The target is a DUF603 domain-containing protein from Oscillospiraceae.

Target sequence: MKKHAELTASQIRYLIAIKRLYERQGSVRGADIARELKVSKASVHRMMDFFEQVQYVKRDCGKHIVLTDDGMGKALEYEKYSMELNKRLFHSELCDNIEETAICYFLANLSEEKLACLFPKEAGI

Starting minibinder: PPEEDDDSPEAQAKGLRPMVRMAERRISRLEHSKPSDEGFKSEAELQRRIRDLRKMLRLAEEALAEL

The predicted pose of the binder on its target:
């Protein structure tokens, strides 16, 4: 029986973090991600290698990490889901890292069909 | 590929269990509240939120059972 999530919880956390760091500071380096997510630089390097392989990120000459259109699309999609779940659970857009991480684990364990059940069509993604 | 230890079944279950508790806690609070106390315009809106939360809880429990 196939698990239906396209991304792991870690991959979801990383994508959203990269998108938010870019919006806050205009450029993103591995050290920024490591500090934001409280993970090792080695773990960040490995994830960025994977994201580069699947074309969600690319690196420029300054070792800056840039989301591709596909990576940004996925980051926006999962951020929207995470914010909606946060709203249902806490009636606010703010939650701590523990709560946001739990939401990412939840999303990573839902099939596309179950996601559609929770997030009926509205304005498009 | 990403590090499997971060996404092992054990890590996933540990990461997912708080979702069950968060949903249960919110459901319990809403069941003991009036709509206006929680920012809802009507009893129907409040009950719809509880129904959505119960769906989320069921899905989280099902995911845990499959891990």
């Amino acid at each position: 029986m196939k698990k239906h999530a396209e991304l792991t919880a870690s991959q979801i956390r990383y994508l959203i973090a990269i998108k938010r760091l870019y919006e806050r500071q205009g450029s993103v380096r591995g050290a920024d991600i490591a500090r934001e997510l409280k993970v090792s630089k080695a773990s960040v390097h490995r994830m960025m290698d994977f994201f580069e392989q699947v074309q969600y990120v690319k690196r420029d000459c300054g070792k800056h990490i840039v989301l591709t259109d596909d990576g940004m699309g996925k980051a926006l999609e999962y951020e929207k889901y995470s914010m909606e779940l946060n709203k249902r659970l806490f009636h606010s857009e703010l939650c701590d890292n523990i709560e946001e991480t739990a939401i990412c684990y939840f999303l990573a364990n839902l099939s596309e069909e179950k996601l559609a059940c929770l997030f009926p069509k509205e304005a498009g993604i | 590929p990403p590090e499997e230890d971060d996404d092992s079944p054990e890590a996933q279950a540990k990461g997912l269990r708080p979702m069950v508790r968060m949903a249960e806690r919110r459901i319990s609070r809403l069941e003991h509240s009036k709509p206006s106390d929680e920012g809802f315009k009507s009893e129907a809106e409040l009950q719809r939120r509880i129904r959505d939360l119960r769906k989320m809880l069921r899905l989280a429990e099902e995911a845990l059972a499959e891990l």

All structures here are computed, so every effect on binding is a prediction rather than a measurement.

The first trial applies Ala23Phe/Gly39Asn/Ala60Met to the starting binder. Ala23 in helix 1 grazes target Leu89, loop residue Gly39 grazes target His91, and Ala60 in helix 2 rests on target Phe106. The predicted effect is negative, so the starting design remains the incumbent. Phe23 packs on Leu89, Met60 stays on Phe106, and Asn39 makes a backbone hydrogen bond to His91. However, binder Leu16 and Pro18 leave target Phe106 and Ala102, and binder Glu3 loses its salt bridge to target Arg46. The added bulk may shift how the helices sit.

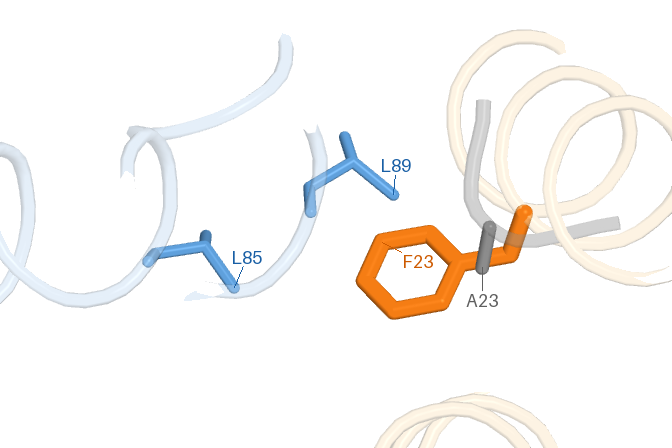
Ala23Phe near Leu85 and Leu89, with the old side chain gray, the new one orange and target residues blue. Each close-up shows one of several predicted models, with close polar atoms joined by dashes; a bond that most other predictions lack is treated as absent in the text.

Trial 2 is Glu3Asp/Met19Ala/Glu38Ala/Arg49Pro. On the target, Glu3 pairs with Arg46, Met19 packs on Leu89 and Phe106, Glu38 brushes His91, and Arg49 lies against Arg88. The predicted effect is strongly negative, and no reliable binding arrangement emerges. Removing a hydrophobic anchor and putting proline into helix 2 are both plausible causes.

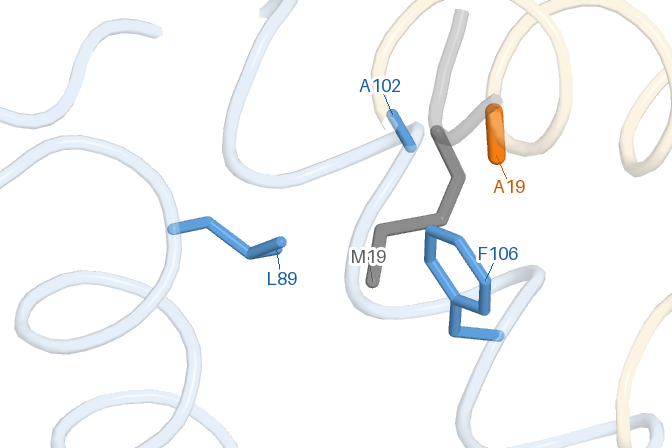
Met19Ala with target Leu89, Ala102 and Phe106.

Trial 3, Gln12Trp, replaces a helix 1 residue that packs on target Tyr105 and hydrogen-bonds to Asn109. Its predicted effect is negative. Tryptophan touches both and adds Ala108, but the hydrogen bond disappears, and the binder's N-terminal loop gives up the salt bridge to target Arg46. The large ring may fit this polar edge poorly.

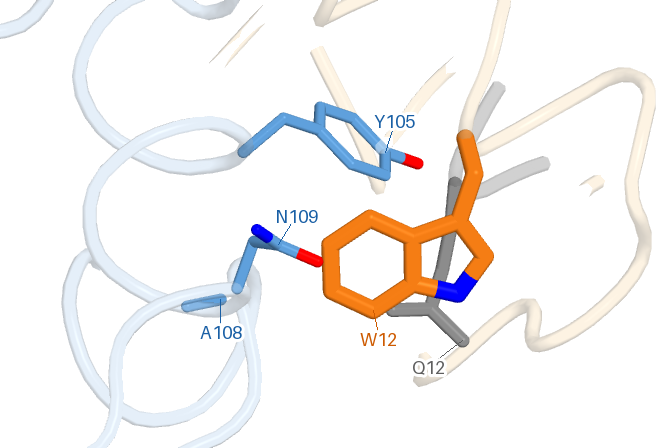
Gln12Trp with target Tyr105, Ala108 and Asn109.

Trial 4 makes Leu59Phe in helix 2, where leucine meets target Phe106, Leu110, Lys114 and Leu118. Here the predicted effect is positive, and the variant becomes the incumbent. Phenylalanine keeps those partners and reaches Cys117, while binder Glu62 gains a salt bridge to Lys114. The ring probably fills this largely hydrophobic pocket more completely.

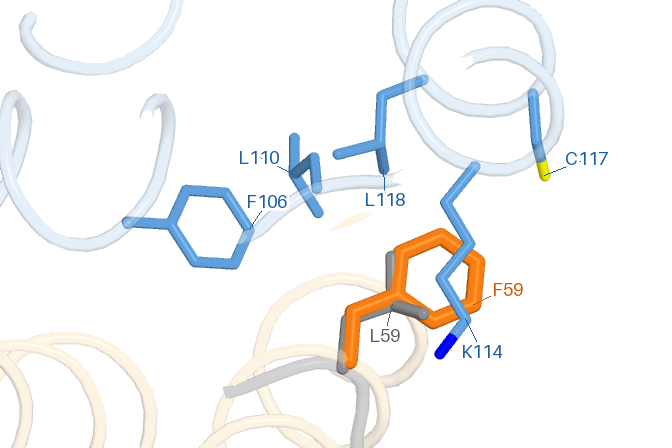
Leu59Phe among target Phe106, Leu110, Lys114, Cys117 and Leu118.

Trial 5, Phe59Ile, changes the same pocket residue. The predicted effect is large and negative. Isoleucine reaches neither Leu110 nor Cys117, and binder Met56 loses target Leu118. Hydrophobicity alone seems insufficient: a shorter side chain that branches near the backbone likely leaves the pocket underfilled.

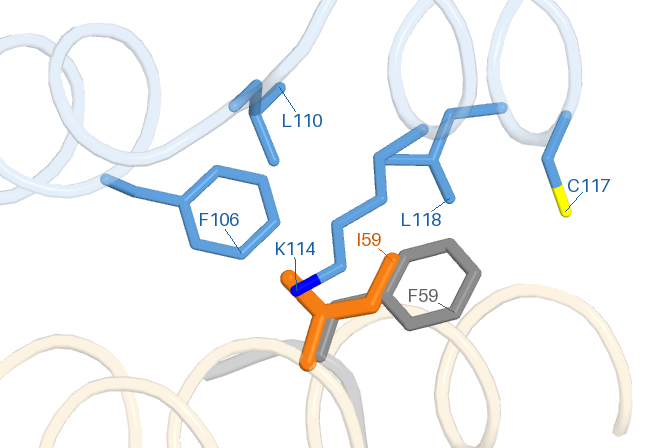
Phe59Ile among target Phe106, Leu110, Lys114, Cys117 and Leu118.

Trial 6 combines Ala11Gly/Pro18Gln/Lys55Thr. Ala11 skims target Tyr105, Pro18 sits on Ala102, and Lys55 lies against Cys117. Together they have a positive predicted effect, and all three enter the incumbent. Gly11 still skims Tyr105, Gln18 covers target Ile98 as well as Ala102, and Thr55 packs on Leu118. Replacing proline may steady helix 1 while extending its reach, though no mutation can be credited individually.

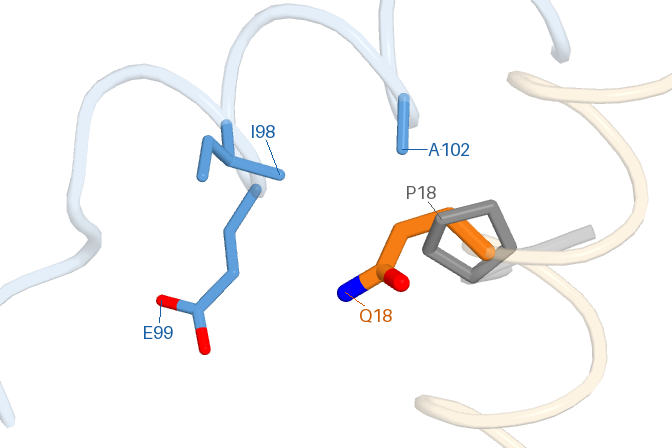
Pro18Gln with target Ile98, Glu99 and Ala102.

In trial 7, Glu4Ala/Asp5Arg/Leu16Lys, Glu4 has no stable partner, Asp5 brushes target Ser10 and Tyr105, and Leu16 packs on Asn109. The predicted effect comes out negative. Arg5 only grazes Tyr105. Lys16 keeps Asn109 and hydrogen-bonds to the Tyr105 backbone, but binder Gln12 loses its bond to Asn109. Partly burying a charge may cost more than the new bond returns.

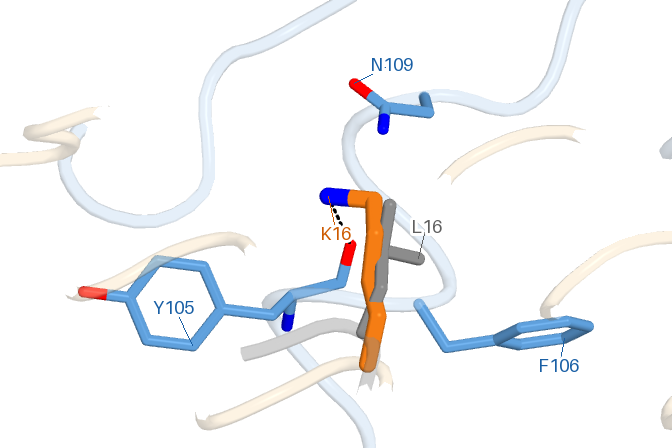
Leu16Lys with target Tyr105, Phe106 and Asn109.

Trial 8 introduces Asp5Gln/Met56Leu/Phe59Glu/Ala63Tyr. Asp5 makes only glancing contact, Met56 spans target Leu85, Arg88, Leu89, Phe106 and Leu118, Phe59 occupies its pocket, and Ala63 touches target Asn109. A strongly negative predicted effect follows. Gln5 and Tyr63 find new packing, but Leu56 loses Leu89 and Leu118. Glu59 forms a salt bridge with Lys114 while leaving Phe106, Leu110 and Cys117. An exposed ion pair probably cannot replace so much nonpolar burial.

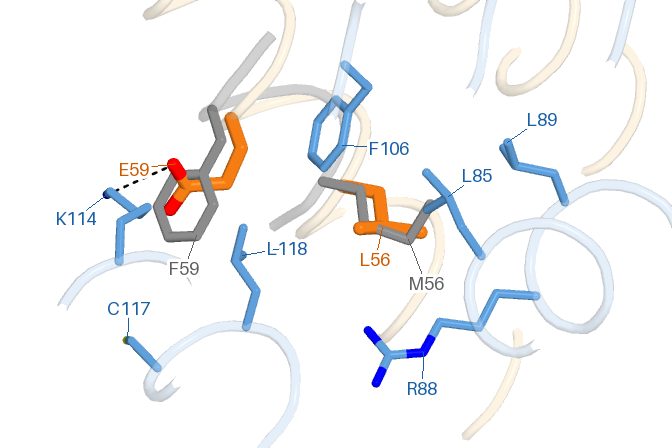
Met56Leu and Phe59Glu with target Leu85, Arg88, Leu89, Phe106, Lys114, Cys117 and Leu118.

Trial 9 is Asp6Asn/Met22Pro/Phe59Tyr. Asp6 makes a backbone hydrogen bond to target Tyr105, Met22 covers Leu89, Phe90, Glu99 and Ala102, and Phe59 sits in its pocket. The predicted effect is negative by a wide margin. Asn6 preserves the bond, but Pro22 retains only Phe90 and Tyr59 loses Cys117. Proline may distort helix 1, and the tyrosine hydroxyl may suit the pocket poorly, but the trial cannot separate these costs.

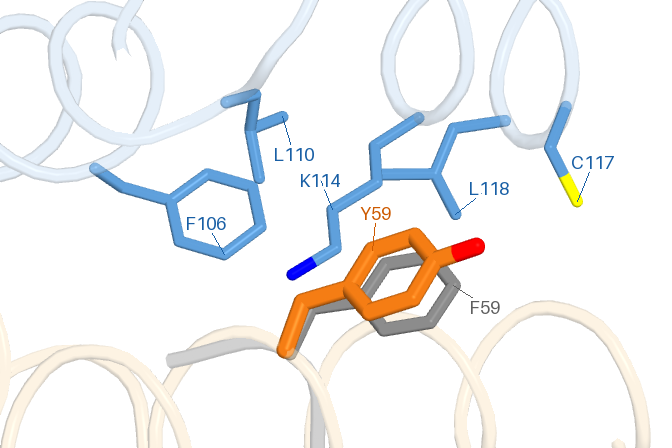
Phe59Tyr among target Phe106, Leu110, Lys114, Cys117 and Leu118.

Trial 10 swaps amides and acids with Gln12Glu/Glu38Gln/Glu66Gln. Gln12 contacts target Tyr105 and Asn109, Glu38 brushes His91, and Glu66 has no lasting contact. The predicted effect is neutral, and the incumbent stays. Glu12 keeps Tyr105 but drops the Asn109 hydrogen bond, while both new glutamines remain peripheral. That bond may therefore matter little, which would point to bulk as the problem with Trp12.

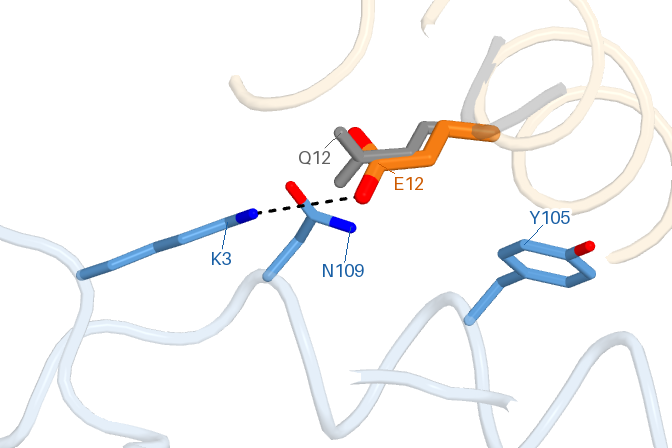
Gln12Glu with target Lys3, Tyr105 and Asn109.

Trial 11 makes Glu3Gly/Asp5Leu/Asp7Leu/His32Asn. Glu3 now grazes target Lys38 and Val39, Asp5 grazes Ser10 and Tyr105, Asp7 packs on and hydrogen-bonds to Thr8, and His32 has no steady partner. The set has a positive predicted effect and is carried forward. Leu5 nestles among target Ala9, Ser10, Arg13, Thr101 and Tyr105, and Leu7 lies on Thr8 and Ser10. The Gly3 backbone hydrogen-bonds to target Arg13 and the Lys38 backbone, while Asn32 stays uninvolved. Binder Pro1 and Glu4 also engage target Ser40. Trading acidic side chains for leucines and a flexible glycine plausibly lets the loop settle against the target.

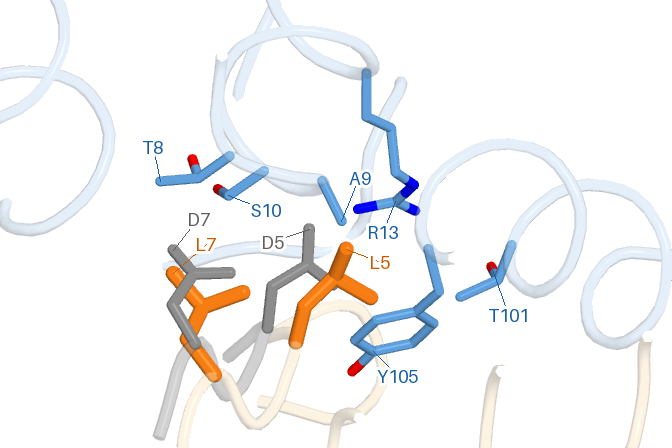
Asp5Leu and Asp7Leu with target Thr8, Ala9, Ser10, Arg13, Thr101 and Tyr105.

Trial 12 is Glu4Phe/Gly11Leu/Glu62Tyr. Glu4 now packs on target Val39 and hydrogen-bonds to Ser43 and the Ser40 backbone. Gly11 skims target Tyr105, and Glu62 pairs with Lys114. The predicted effect is sharply negative, with no trustworthy placement of the binder. Phenylalanine cannot make Glu4's side-chain hydrogen bonds, and leucine may crowd Tyr105, but both explanations are tentative.

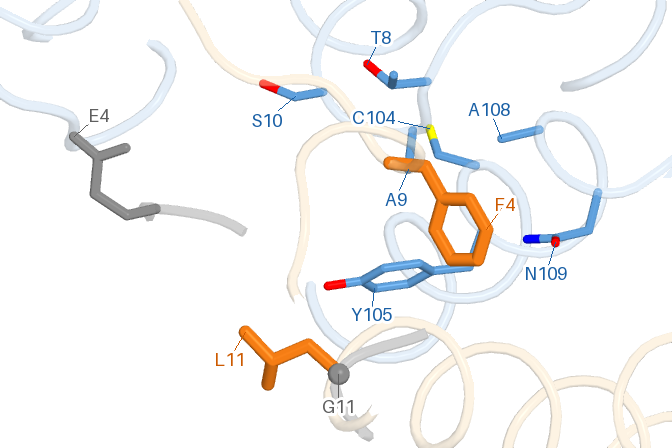
Glu4Phe and Gly11Leu, laid onto the earlier design's pose, with target Thr8, Ala9, Ser10, Cys104, Tyr105, Ala108 and Asn109.

Trial 13, Glu4Ile/Leu5Phe/Asp6Tyr/Leu16Ile, changes the loop residues at target Ser40, Arg13 and Tyr105, along with Leu16, now on target Phe106 and Asn109. This gives a large negative predicted effect. Ile4 and Tyr6 merely brush Tyr105, Phe5 loses Arg13 and Thr101, and Ile16 trades Phe106 for Tyr105. Binder Pro1 also leaves the target, and Gly3 loses its bond to Arg13. The loop apparently needs polar anchors and a close fit more than extra hydrophobic bulk.

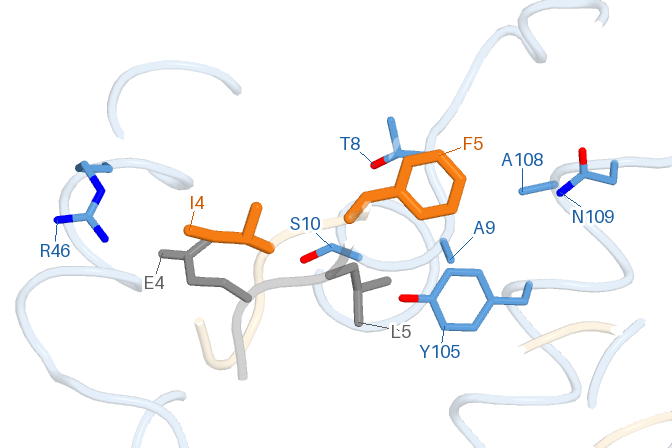
Leu5Phe and Glu4Ile, with the old binder laid onto the new pose, near target Thr8, Ala9, Ser10, Arg46, Tyr105, Ala108 and Asn109.

Trial 14 brings Pro1Ser/Glu4Trp/Met19His/Arg49Asp. Pro1 and Glu4 hold the target's Val39 and Ser40, Met19 bridges Leu89 and Phe106, and Arg49 lies on Arg88. For this combination the predicted effect is strongly negative. Ser1 and Trp4 hardly reach the target, binder Gly3 loses its hydrogen bonds, and His19 loses Leu89. Asp49 gains a salt bridge to Arg88, which seemingly cannot offset the loosened loop and thinner packing.

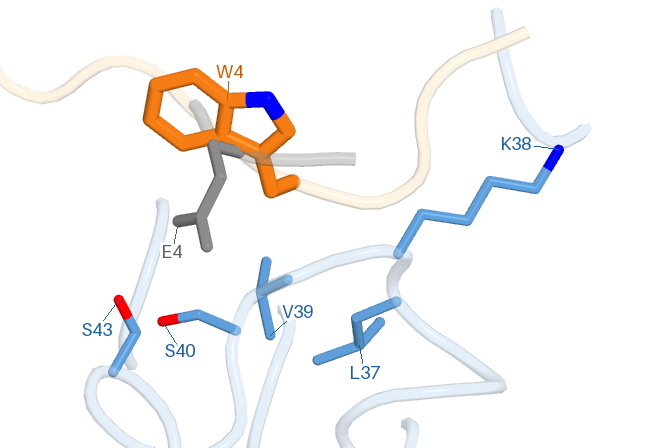
Glu4Trp with target Leu37, Lys38, Val39, Ser40 and Ser43.

Trial 15, Glu62Phe, replaces the helix 2 residue paired with target Lys114. The predicted effect is negligible, leaving the incumbent in place. Phe62 only brushes the lysine, so the salt bridge appears dispensable. This suggests that the gain from Leu59Phe came mainly from packing.

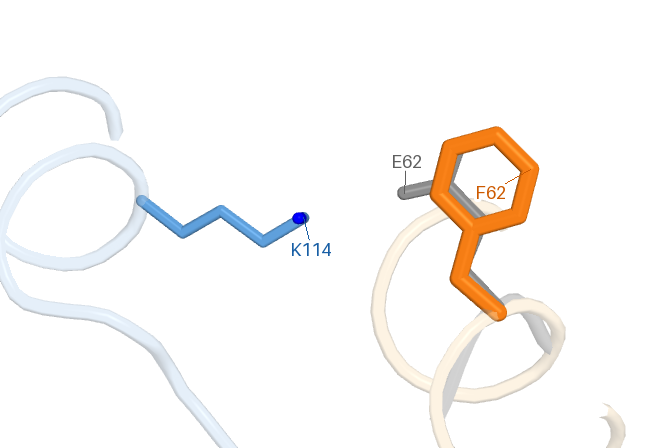
Glu62Phe beside target Lys114.

Trial 16 is Asp6Lys/Arg29Tyr/Glu38Thr/Arg49Gln. Asp6 has its backbone bond to target Tyr105, Arg29 and Glu38 graze Glu93 and His91 respectively, and Arg49 packs on Arg88. The predicted effect is negative. Lys6 keeps the bond and Thr38 still grazes His91, but Tyr29 and Gln49 have no stable partners, and binder Met56 loses target Phe106. The lost packing may contribute, though the contacts do not identify a responsible mutation.

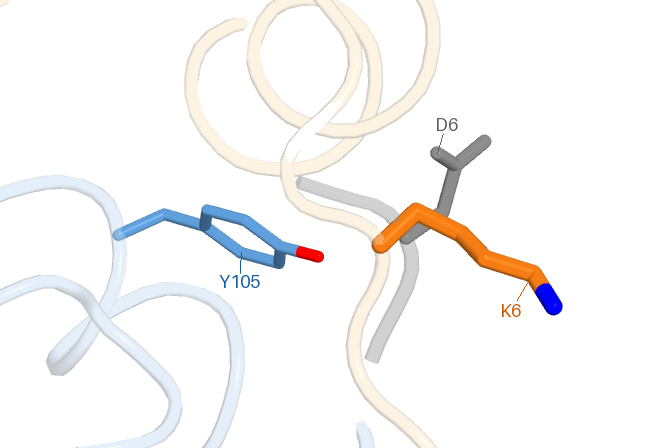
Asp6Lys beside target Tyr105.

The best design is the incumbent from trial 11, carrying Glu3Gly/Asp5Leu/Asp7Leu/Ala11Gly/Pro18Gln/His32Asn/Lys55Thr/Leu59Phe. It is predicted to bind far better than the start, with a confidently modelled interface.

Final sequence: PPGELDLSPEGQAKGLRQMVRMAERRISRLENSKPSDEGFKSEAELQRRIRDLRTMLRFAEEALAEL

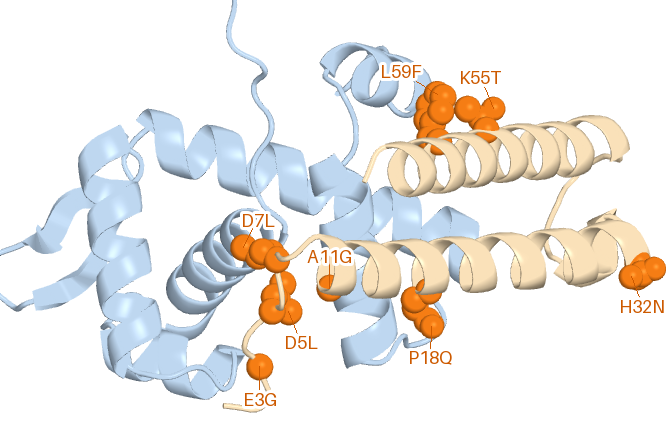
The final complex, with the target pale blue, the binder pale orange and side chains that differ from the start as orange spheres.

Against this target, the predictions favor a hydrophobic core supported by a closely fitted N-terminal loop. The clearest preference is for phenylalanine at binder position 59, in the pocket formed by target Phe106, Leu110, Lys114, Cys117 and Leu118. Flexible, nonpolar methionines at binder positions 19, 22 and 56 cover the patch around target Leu89, Phe90 and Phe106, with Leu16 and Gln18 alongside, although none was varied alone.

In the binder's loop, the favored combination has Gly3 bonding through its backbone, Glu4 accepting hydrogen bonds from target Ser40 and Ser43, and Leu5 and Leu7 packing around target Ser10. The predictions argue against isoleucine at binder position 59 and tryptophan at 12. Less directly, they disfavor prolines within the helices, charges in the hydrophobic core and bulky replacements for Glu4. Peripheral salt bridges appear to be a poor trade for any of this packing.